# Engineering a Nanobody Against a Tape Measure Chaperone

Target, a tape measure chaperone or one domain of it: MLNLKDIAIDTKEVEVSFPGFDTFKVRIKYVSRAASKKLLEDSEVKEFKNGTLINIRRDEDKFSNLFSQHCITGWSGLTLDIVSHLILVDIGDRDPSAEVPYSSDNAAMLLKNSVAFNRFIDETVFDLETFRTK

Starting nanobody (VHH): QVQLQESGGGLVQAGGSLRLSCAASGSTSNLVSMGWYRQAPGKQRELVAHSSGTGTLIYADSVKGRFTISRDNAKNTVYLQMNSLKPEDTAVYYCNADYFEGPLTFRDYWGQGTQVTVSS

Predicted structure:
Amino acid sequence: MLNLKDIAIDTKEVEVSFPGFDTFKVRIKYVSRAASKKLLEDSEVKEFKNGTLINIRRDEDKFSNLFSQHCITGWSGLTLDIVSHLILVDIGDRDPSAEVPYSSDNAAMLLKNSVAFNRFIDETVFDLETFRTK
Amino acid sequence: QVQLQESGGGLVQAGGSLRLSCAASGSTSNLVSMGWYRQAPGKQRELVAHSSGTGTLIYADSVKGRFTISRDNAKNTVYLQMNSLKPEDTAVYYCNADYFEGPLTFRDYWGQGTQVTVSS
């Protein structure tokens, strides 16, 4: 008898083009509902006053760091010109075609500070169709 | 918008029991965590019990072994079973729920509170 738990996989990694910039390729992992809940739980912080636990809250910076580390594993083709469309920057006299390397810090920074990058990740990493045939 | 409604508060004798309920209405598929807080007059509000989205439970030291939080994720409802009640448990009890408003943003909501009074 076919059992779904025997053929289900937890995650899958694919490379996708960022909308509007075909040369900007991002490597992403599928994020299940269970994985999302775990990342949110891991971002909780306890707050104390006079030794009394008064609150448990979400640390949004911690969540962004954990989430980006989980689901954004690399990129290529991110130029300063493309960055200038994602966040407000002053590139000065720098070459607009210079590439920004992938790092977990850069990924978390874009995720936190770019509405467009945030929306891109939101629309892809939870969408099974993005991963289904790749 | 999420709305939280507490029920089950009241007056009880020391050593007795109460069960609090908090039902969330509105957007229910994005519920992350729920919990109970309490505030006695002249004191700071404190956490009583917390249930994460993964089912991890956290209790204040003062209620461990006496209070039990449980959660019905299908109904977006949290319960607080309060046993062996003491006069120092007298407080207004507040429900809190935390929601994932987009995959990368949060919003939390609070109920209006329900009074629990434990007489000696």
């Amino acid at each position: 008898m076919l059992n779904l738990k025997d053929i289900a996989i937890d995650t899958k990694e694919v490379e996708v083009s960022f909308p509007g910039f075909d040369t900007f390729k991002v490597r992403i992992k599928y994020v299940s509902r269970a994985a999302s809940k775990k990342l949110l739980e891991d971002s909780e912080v306890k707050e104390f006053k006079n030794g009394t636990l008064i609150n448990i809250r979400r640390d949004e910076d911690k969540f962004s760091n954990l989430f980006s580390q989980h689901c954004i594993t690399g990129w290529s083709g991110l130029t300063l010109d493309i960055v200038s469309h994602l966040i407000l920057v002053d590139i000065g006299d720098r070459d607009p075609s210079a590439e920004v390397p992938y790092s977990s810090d850069n990924a978390a920074m874009l995720l936190k500070n770019s509405v467009a990058f945030n929306r891109f990740i939101d629309e892809t990493v939870f969408d099974l169709e993005t991963f289904r045939t790749k | 918008q999420v709305q939280l409604q507490e029920s089950g508060g009241g007056l009880v004798q020391a050593g007795g029991s109460l069960r609090l309920s908090c039902a969330a209405s509105g957007s229910t598929s994005n519920l992350v965590s729920m919990g109970w807080y309490r505030q006695a007059p002249g004191k700071q509000r404190e956490l009583v019990a917390h249930s994460s989205g993964t089912g991890t439970l956290i209790y204040a030291d003062s209620v461990k072994g006496r209070f039990t939080i449980s959660r019905d994720n299908a109904k977006n409802t949290v319960y607080l079973q309060m046993n062996s009640l003491k006069p120092e448990d007298t407080a207004v009890y507040y429900c809190n729920a935390d929601y994932f408003e987009g995959p990368l943003t949060f919003r939390d909501y609070w109920g209006q509170g329900t009074q629990v009074t434990v007489s000696s």

The site combined target helices, bearing Lys37, Leu40, Glu41, Phe63 and Phe67, with strands bearing Glu44 and residues from Leu53 to Arg58. The binder's framework and CDR2 lay along the strands, while CDR2 and CDR3 met the helices. Numbering is sequential along each chain rather than by an antibody scheme.

All structures and binding effects here were computed, not measured. Each trial was compared with the baseline, the best design up to that point.

## Trial 1: P103L + T105V

In the binder's CDR3, Pro103 rested against target Asp122 and Phe126, while Thr105 had no lasting contact. Once both mutations were in the sequence, predicted affinity was essentially unchanged, and the baseline stood. Leu103 lay against target Arg119 instead, perhaps an even trade, and Val105 found no partner.

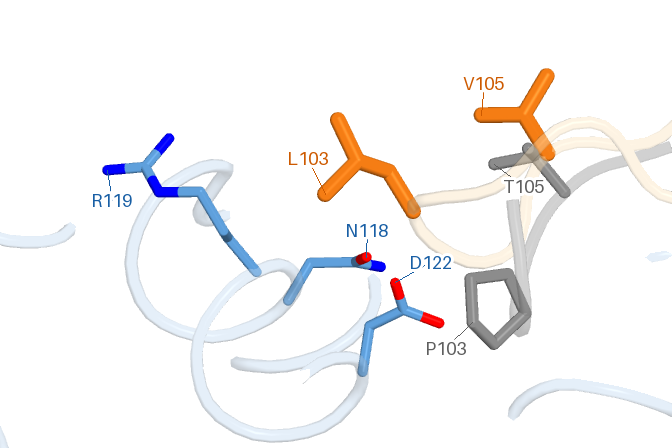
P103L + T105V near target Asn118, Arg119 and Asp122, with the old binder overlaid on the new pose (old side chains gray, new ones orange, target residues blue). Throughout, dashed lines are the polar contacts of just the one model drawn; a bond that most other predictions lack is treated as absent in the text.

## Trial 2: V32M + F100Y

Binder Val32 in CDR1 and Phe100 in CDR3 both leaned on target Leu40. The computed effect on binding was neutral, and neither mutation was kept. Met32 preserved the hydrophobic contact, whereas Tyr100 left it and only grazed target Phe126. The ring's contact with Leu40 was apparently dispensable.

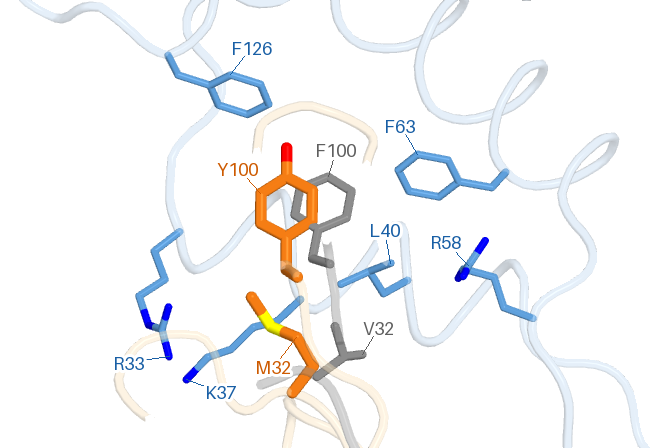
V32M + F100Y with surrounding target residues, including Leu40, Phe63 and Phe126.

## Trial 3: T54S + T56W

In CDR2, binder Thr54 and Thr56 hydrogen-bonded to target Glu41, and Thr54 also nestled against it and target Lys37 and Lys38. With this pair, the binder was expected to bind far less tightly, so the baseline remained.

Ser54 still bonded to Glu41 but, lacking threonine's methyl group, lost the packing. Trp56 made no stable contact. Either loss could explain the decline, which a new hydrogen bond from binder Ser33 to target Glu44 did not offset.

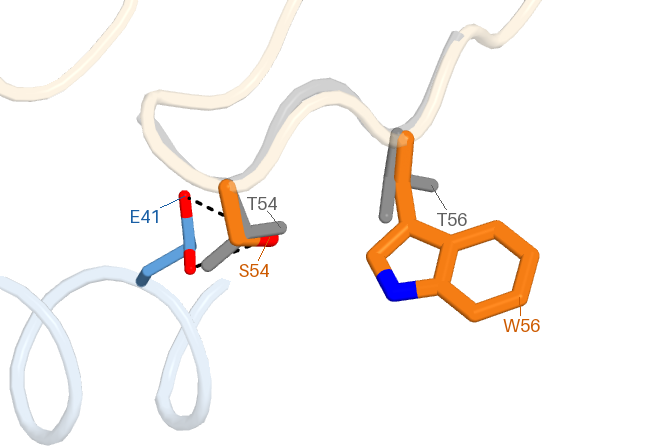
T54S + T56W beside target Glu41, with the old binder overlaid on the new pose.

## Trial 4: I58T + D98E

Binder Ile58 in CDR2 touched target Lys46 and Ile56, and Asp98 in CDR3 formed a salt bridge with target Arg58. The prediction was that the pair did little to binding, and it was set aside.

The smaller Thr58 retained only the Ile56 contact. Glu98 kept the salt bridge and added packing against the arginine, suggesting that either acid fitted. Binder His50 lost its hydrogen bond to target Glu44.

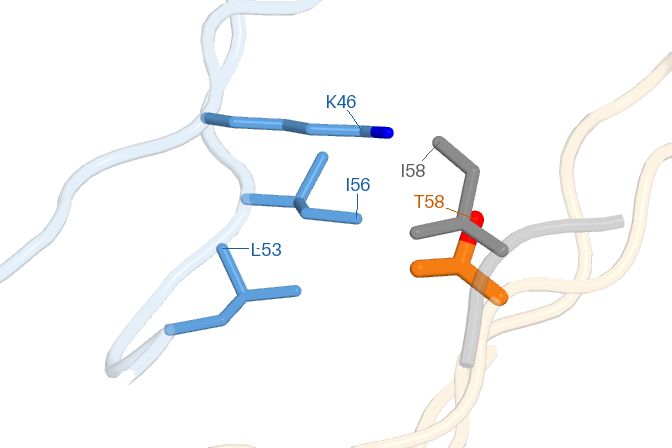
I58T near target Lys46, Leu53 and Ile56.

## Trial 5: I58T + Y99F

The replacement of binder Ile58, neighbor to target Lys46 and Ile56, was now paired with a mutation at CDR3 Tyr99, which had no regular partner. The binder bearing both performed like the baseline in the model and did not replace it.

Thr58 again touched only Ile56, and Phe99 stayed unengaged. Hydrogen bonds from binder Tyr37 to the target Ile56 backbone and from binder His50 to target Glu44 disappeared without evident net cost.

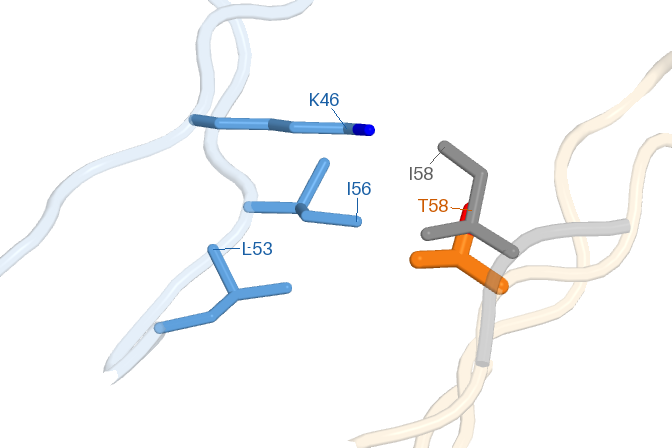
I58T with target Lys46, Leu53 and Ile56 around it.

## Trial 6: F100Y + P103M

Binder Phe100 adjoined target Leu40, and Pro103 adjoined target Asp122 and Phe126. Against this target the mutations were a probable wash, leaving the baseline in place.

Tyr100 merely brushed target Phe63 and Asp122, while Met103 settled against target Val115 and Asn118. Neighboring CDR3 residues gained contacts as CDR2 lost some packing, and these shifts may have cancelled.

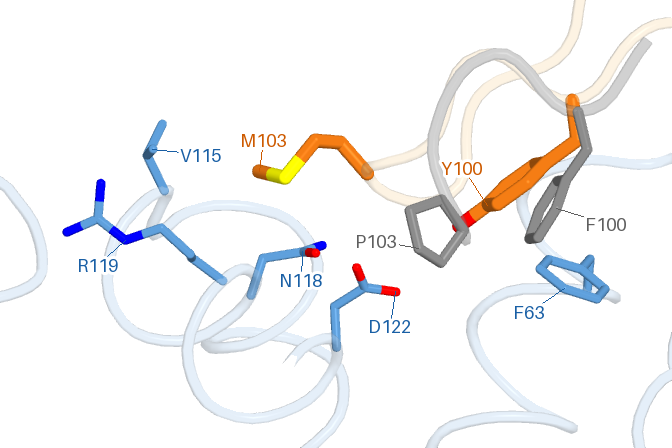
F100Y + P103M near target Phe63, Val115, Asn118 and Asp122, with the old binder overlaid on the new pose.

## Trial 7: S33Q + F106D

Binder Ser33 in CDR1 skimmed target Glu44, while Phe106 in CDR3 sat among target Leu40, Arg58 and Phe63. With these mutations in the sequence, predicted affinity was lower, and they were dropped.

Gln33 remained peripheral. Asp106 still touched Arg58 but lost the hydrophobic partners and brought its negative charge close to target Glu60. Poorer packing and repulsion were plausible causes, although F106D was not tested alone.

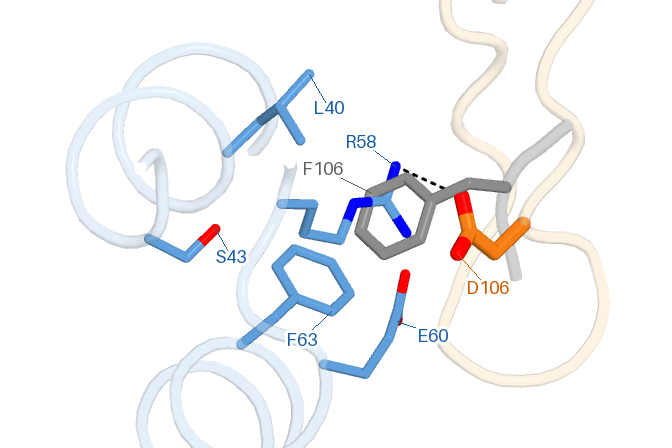
F106D among target Leu40, Arg58, Glu60 and Phe63.

## Trial 8: S29R + L31N

In CDR1, the backbone of binder Ser29 hydrogen-bonded to target Arg33, and Leu31 had no consistent contact. The modelled effect was neutral, so the baseline was retained. Arg29 kept the bond, which needed no particular side chain, and Asn31 only just reached Arg33. These side chains seemed to contribute little.

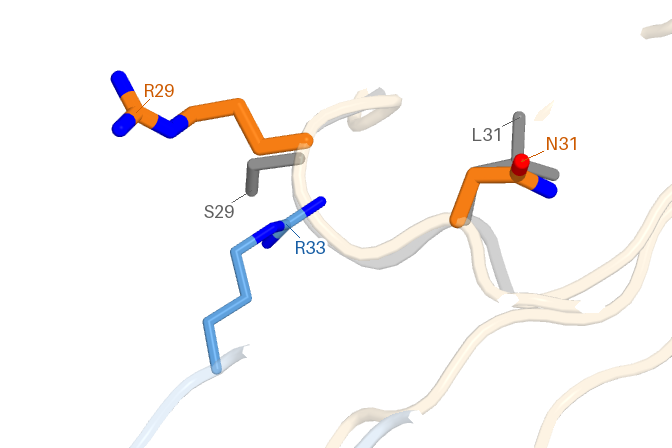
S29R + L31N beside target Arg33.

## Trial 9: H50M + L104R

Binder His50 in CDR2 hydrogen-bonded to target Glu44 and touched target Ile56. Leu104 in CDR3 lay against target Phe63 and Phe67. The mutant was expected to bind much less tightly and was discarded.

Met50 kept only the Ile56 contact. Arg104 retained both phenylalanines and reached further across the target, gaining Phe126, a hydrogen bond to Asn118 and a salt bridge with Asp122. These contacts did not explain the large decline. Burying a charge among aromatic rings may have been costly, but H50M could also have contributed.

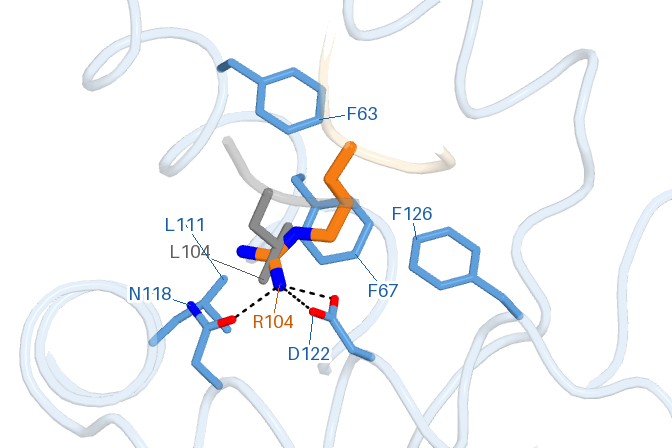
L104R among target Phe63, Phe67, Asn118, Asp122 and Phe126.

## Trial 10: G53S + P103L

Binder Gly53 in CDR2 scarcely reached target Lys37, and Pro103 lay against target Asp122 and Phe126. The prediction was enhanced binding, and both mutations entered the baseline.

Ser53 hydrogen-bonded to the backbone of target Lys37 and Glu41 and fitted against Lys37 and Leu40. Leu103 moved to target Arg119, as in the neutral Trial 1. That comparison suggested that a small hydroxyl anchoring the helix mattered, though G53S was never tested alone.

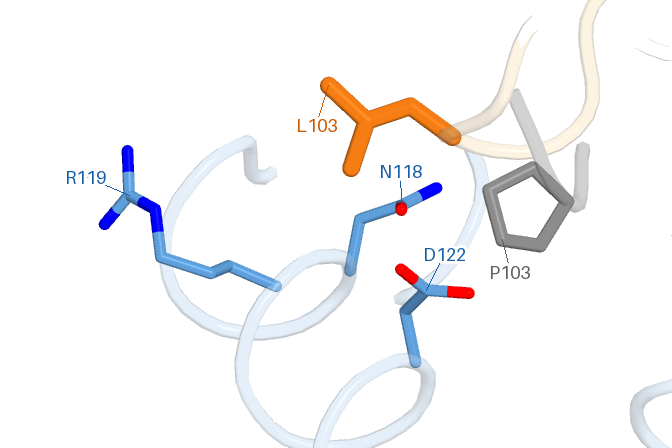
P103L near target Asn118, Arg119 and Asp122, with the old binder overlaid on the new pose.

## Trial 11: V32L + H50Y

Binder Val32 touched target Leu40. His50 lay against target Glu44 and Ile56, hydrogen-bonding to the former. The binder bearing these mutations underperformed the baseline in the model and was not kept.

Both larger residues preserved their predecessors' contacts, and binder Leu103 gained target Asp122. However, binder Ser53 lost its bond to the target Glu41 backbone, so the added bulk may have nudged CDR2 out of position.

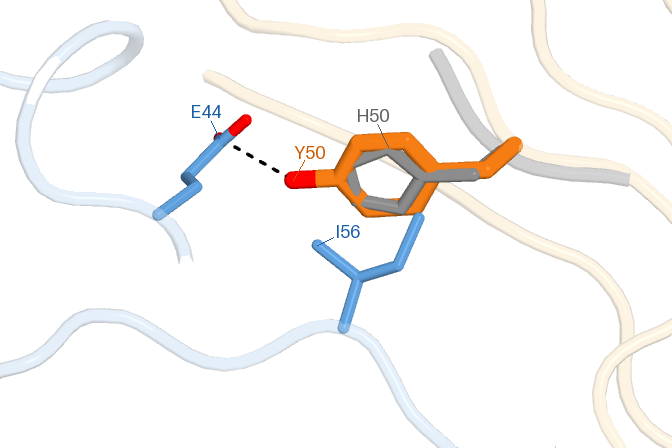
H50Y beside target Glu44 and Ile56.

## Trial 12: S53D + T56R

Binder Ser53 bonded to the backbone of target Lys37 and Glu41, and Thr56 bonded to Glu41 as well. The pair was a probable impairment, and the baseline held.

Asp53 formed a salt bridge with target Lys37, and Arg56 bridged target Glu41 and Glu44. Yet position 53 lost its backbone bonds and its contact with target Leu40. Charge pairs must pay for shedding water, and these probably did not replace the serine's close fit.

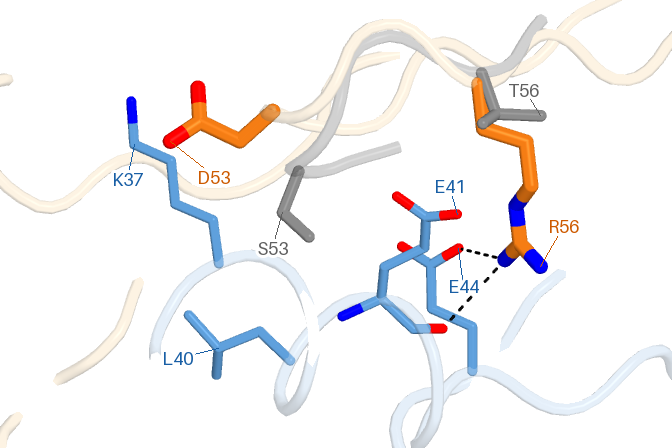
S53D + T56R facing target Lys37, Leu40, Glu41 and Glu44.

## Trial 13: I58T + F100M

In this baseline, binder Ile58 touched target Ile56, and Phe100 no longer had a steady partner. Once the mutations were in the sequence, predicted affinity was higher, and both were carried forward.

Thr58 kept the Ile56 contact, and Met100 only grazed target Leu40. Elsewhere, binder Leu103 gained target Phe67, Asn118 and Ile121, while binder Leu104 released Phe67 and His50 released target Glu44. The flexible methionine may have let CDR3 settle more closely, but neither mutation was isolated.

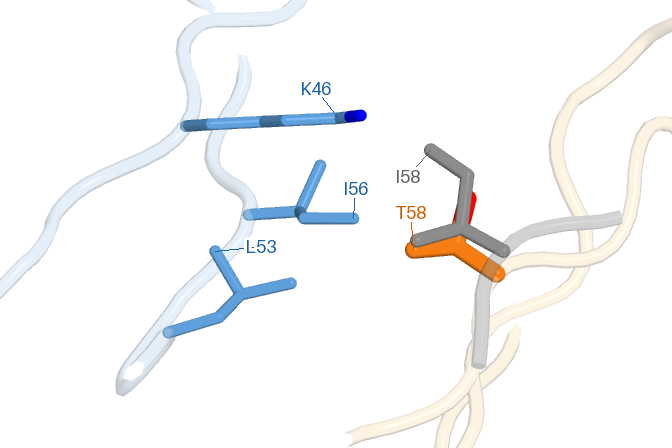
I58T alongside target Lys46, Leu53 and Ile56.

## Trial 14: S29F + D98E

Binder Ser29 now had no persistent contact, and Asp98 still paired with target Arg58. The computed effect on binding was neutral, so neither mutation was adopted. Phe29 just brushed target Arg33. Glu98 kept the salt bridge, again suggesting that side-chain length mattered little there.

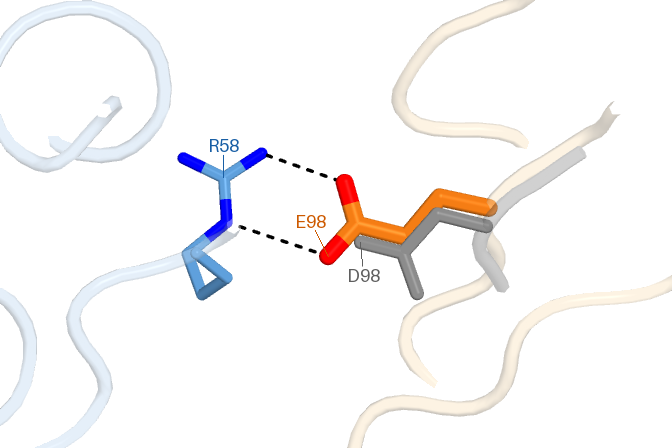
D98E beside target Arg58.

## Trial 15: S53D + L104Y

Binder Ser53 gripped the target backbone at Lys37 and Glu41, while Leu104 touched target Phe63, Ser64 and Leu111. With these mutations, the binder was expected to bind far less tightly, and they were rejected.

Asp53 kept only packing against Lys37, with no salt bridge this time. Tyr104 added target Lys112 and Asn118, but binder Ser52 lost its hydrogen bond to target Glu41, and binder Leu103 lost its backbone bond to Asn118. Aspartate's inability to donate serine's hydrogen bonds and crowding by tyrosine were both possible causes.

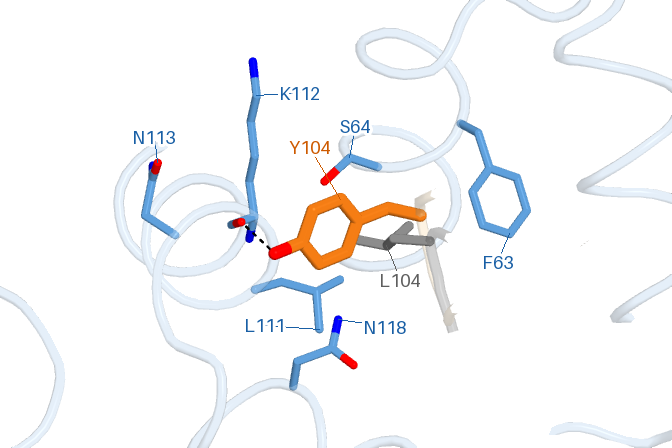
L104Y among target Phe63, Ser64, Leu111, Lys112 and Asn118.

## The resulting design

The best design came from Trial 13 and carried G53S + I58T + F100M + P103L. It was predicted to bind far better than the starting nanobody, with a confidently modelled interface.

Final sequence: QVQLQESGGGLVQAGGSLRLSCAASGSTSNLVSMGWYRQAPGKQRELVAHSSSTGTLTYADSVKGRFTISRDNAKNTVYLQMNSLKPEDTAVYYCNADYMEGLLTFRDYWGQGTQVTVSS

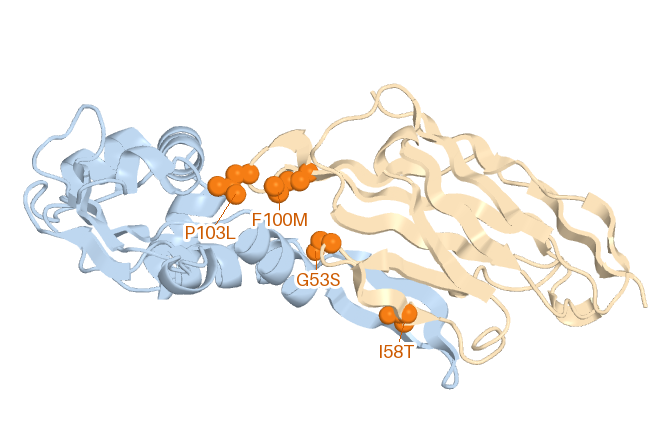
The final complex, with the target pale blue, the binder pale orange and side chains that differ from the start as orange spheres.

## What the target wants

The predictions favored small hydroxyl side chains at binder positions 52, 53, 54 and 56, hydrogen-bonding around target Lys37 and Glu41. They also favored hydrophobic Leu103, Leu104 and Phe106 in CDR3, covering the patch around target Leu40, Phe63, Phe67 and Ile121. Either acid at binder position 98 served target Arg58. Binder Tyr37, Gln44 and Leu47, never varied, held the target strands, with His50 and Thr58 against target Ile56.

Because mutations came in pairs, the warnings are provisional. The predictions disfavored designs with bulky or charged replacements in the CDR2 hydroxyl cluster, methionine or tyrosine at binder position 50, arginine or tyrosine at 104, or aspartate at 106 near target Glu60. Extra salt bridges did not reliably improve predicted binding, and preserving the close fit of both loops appeared to matter more.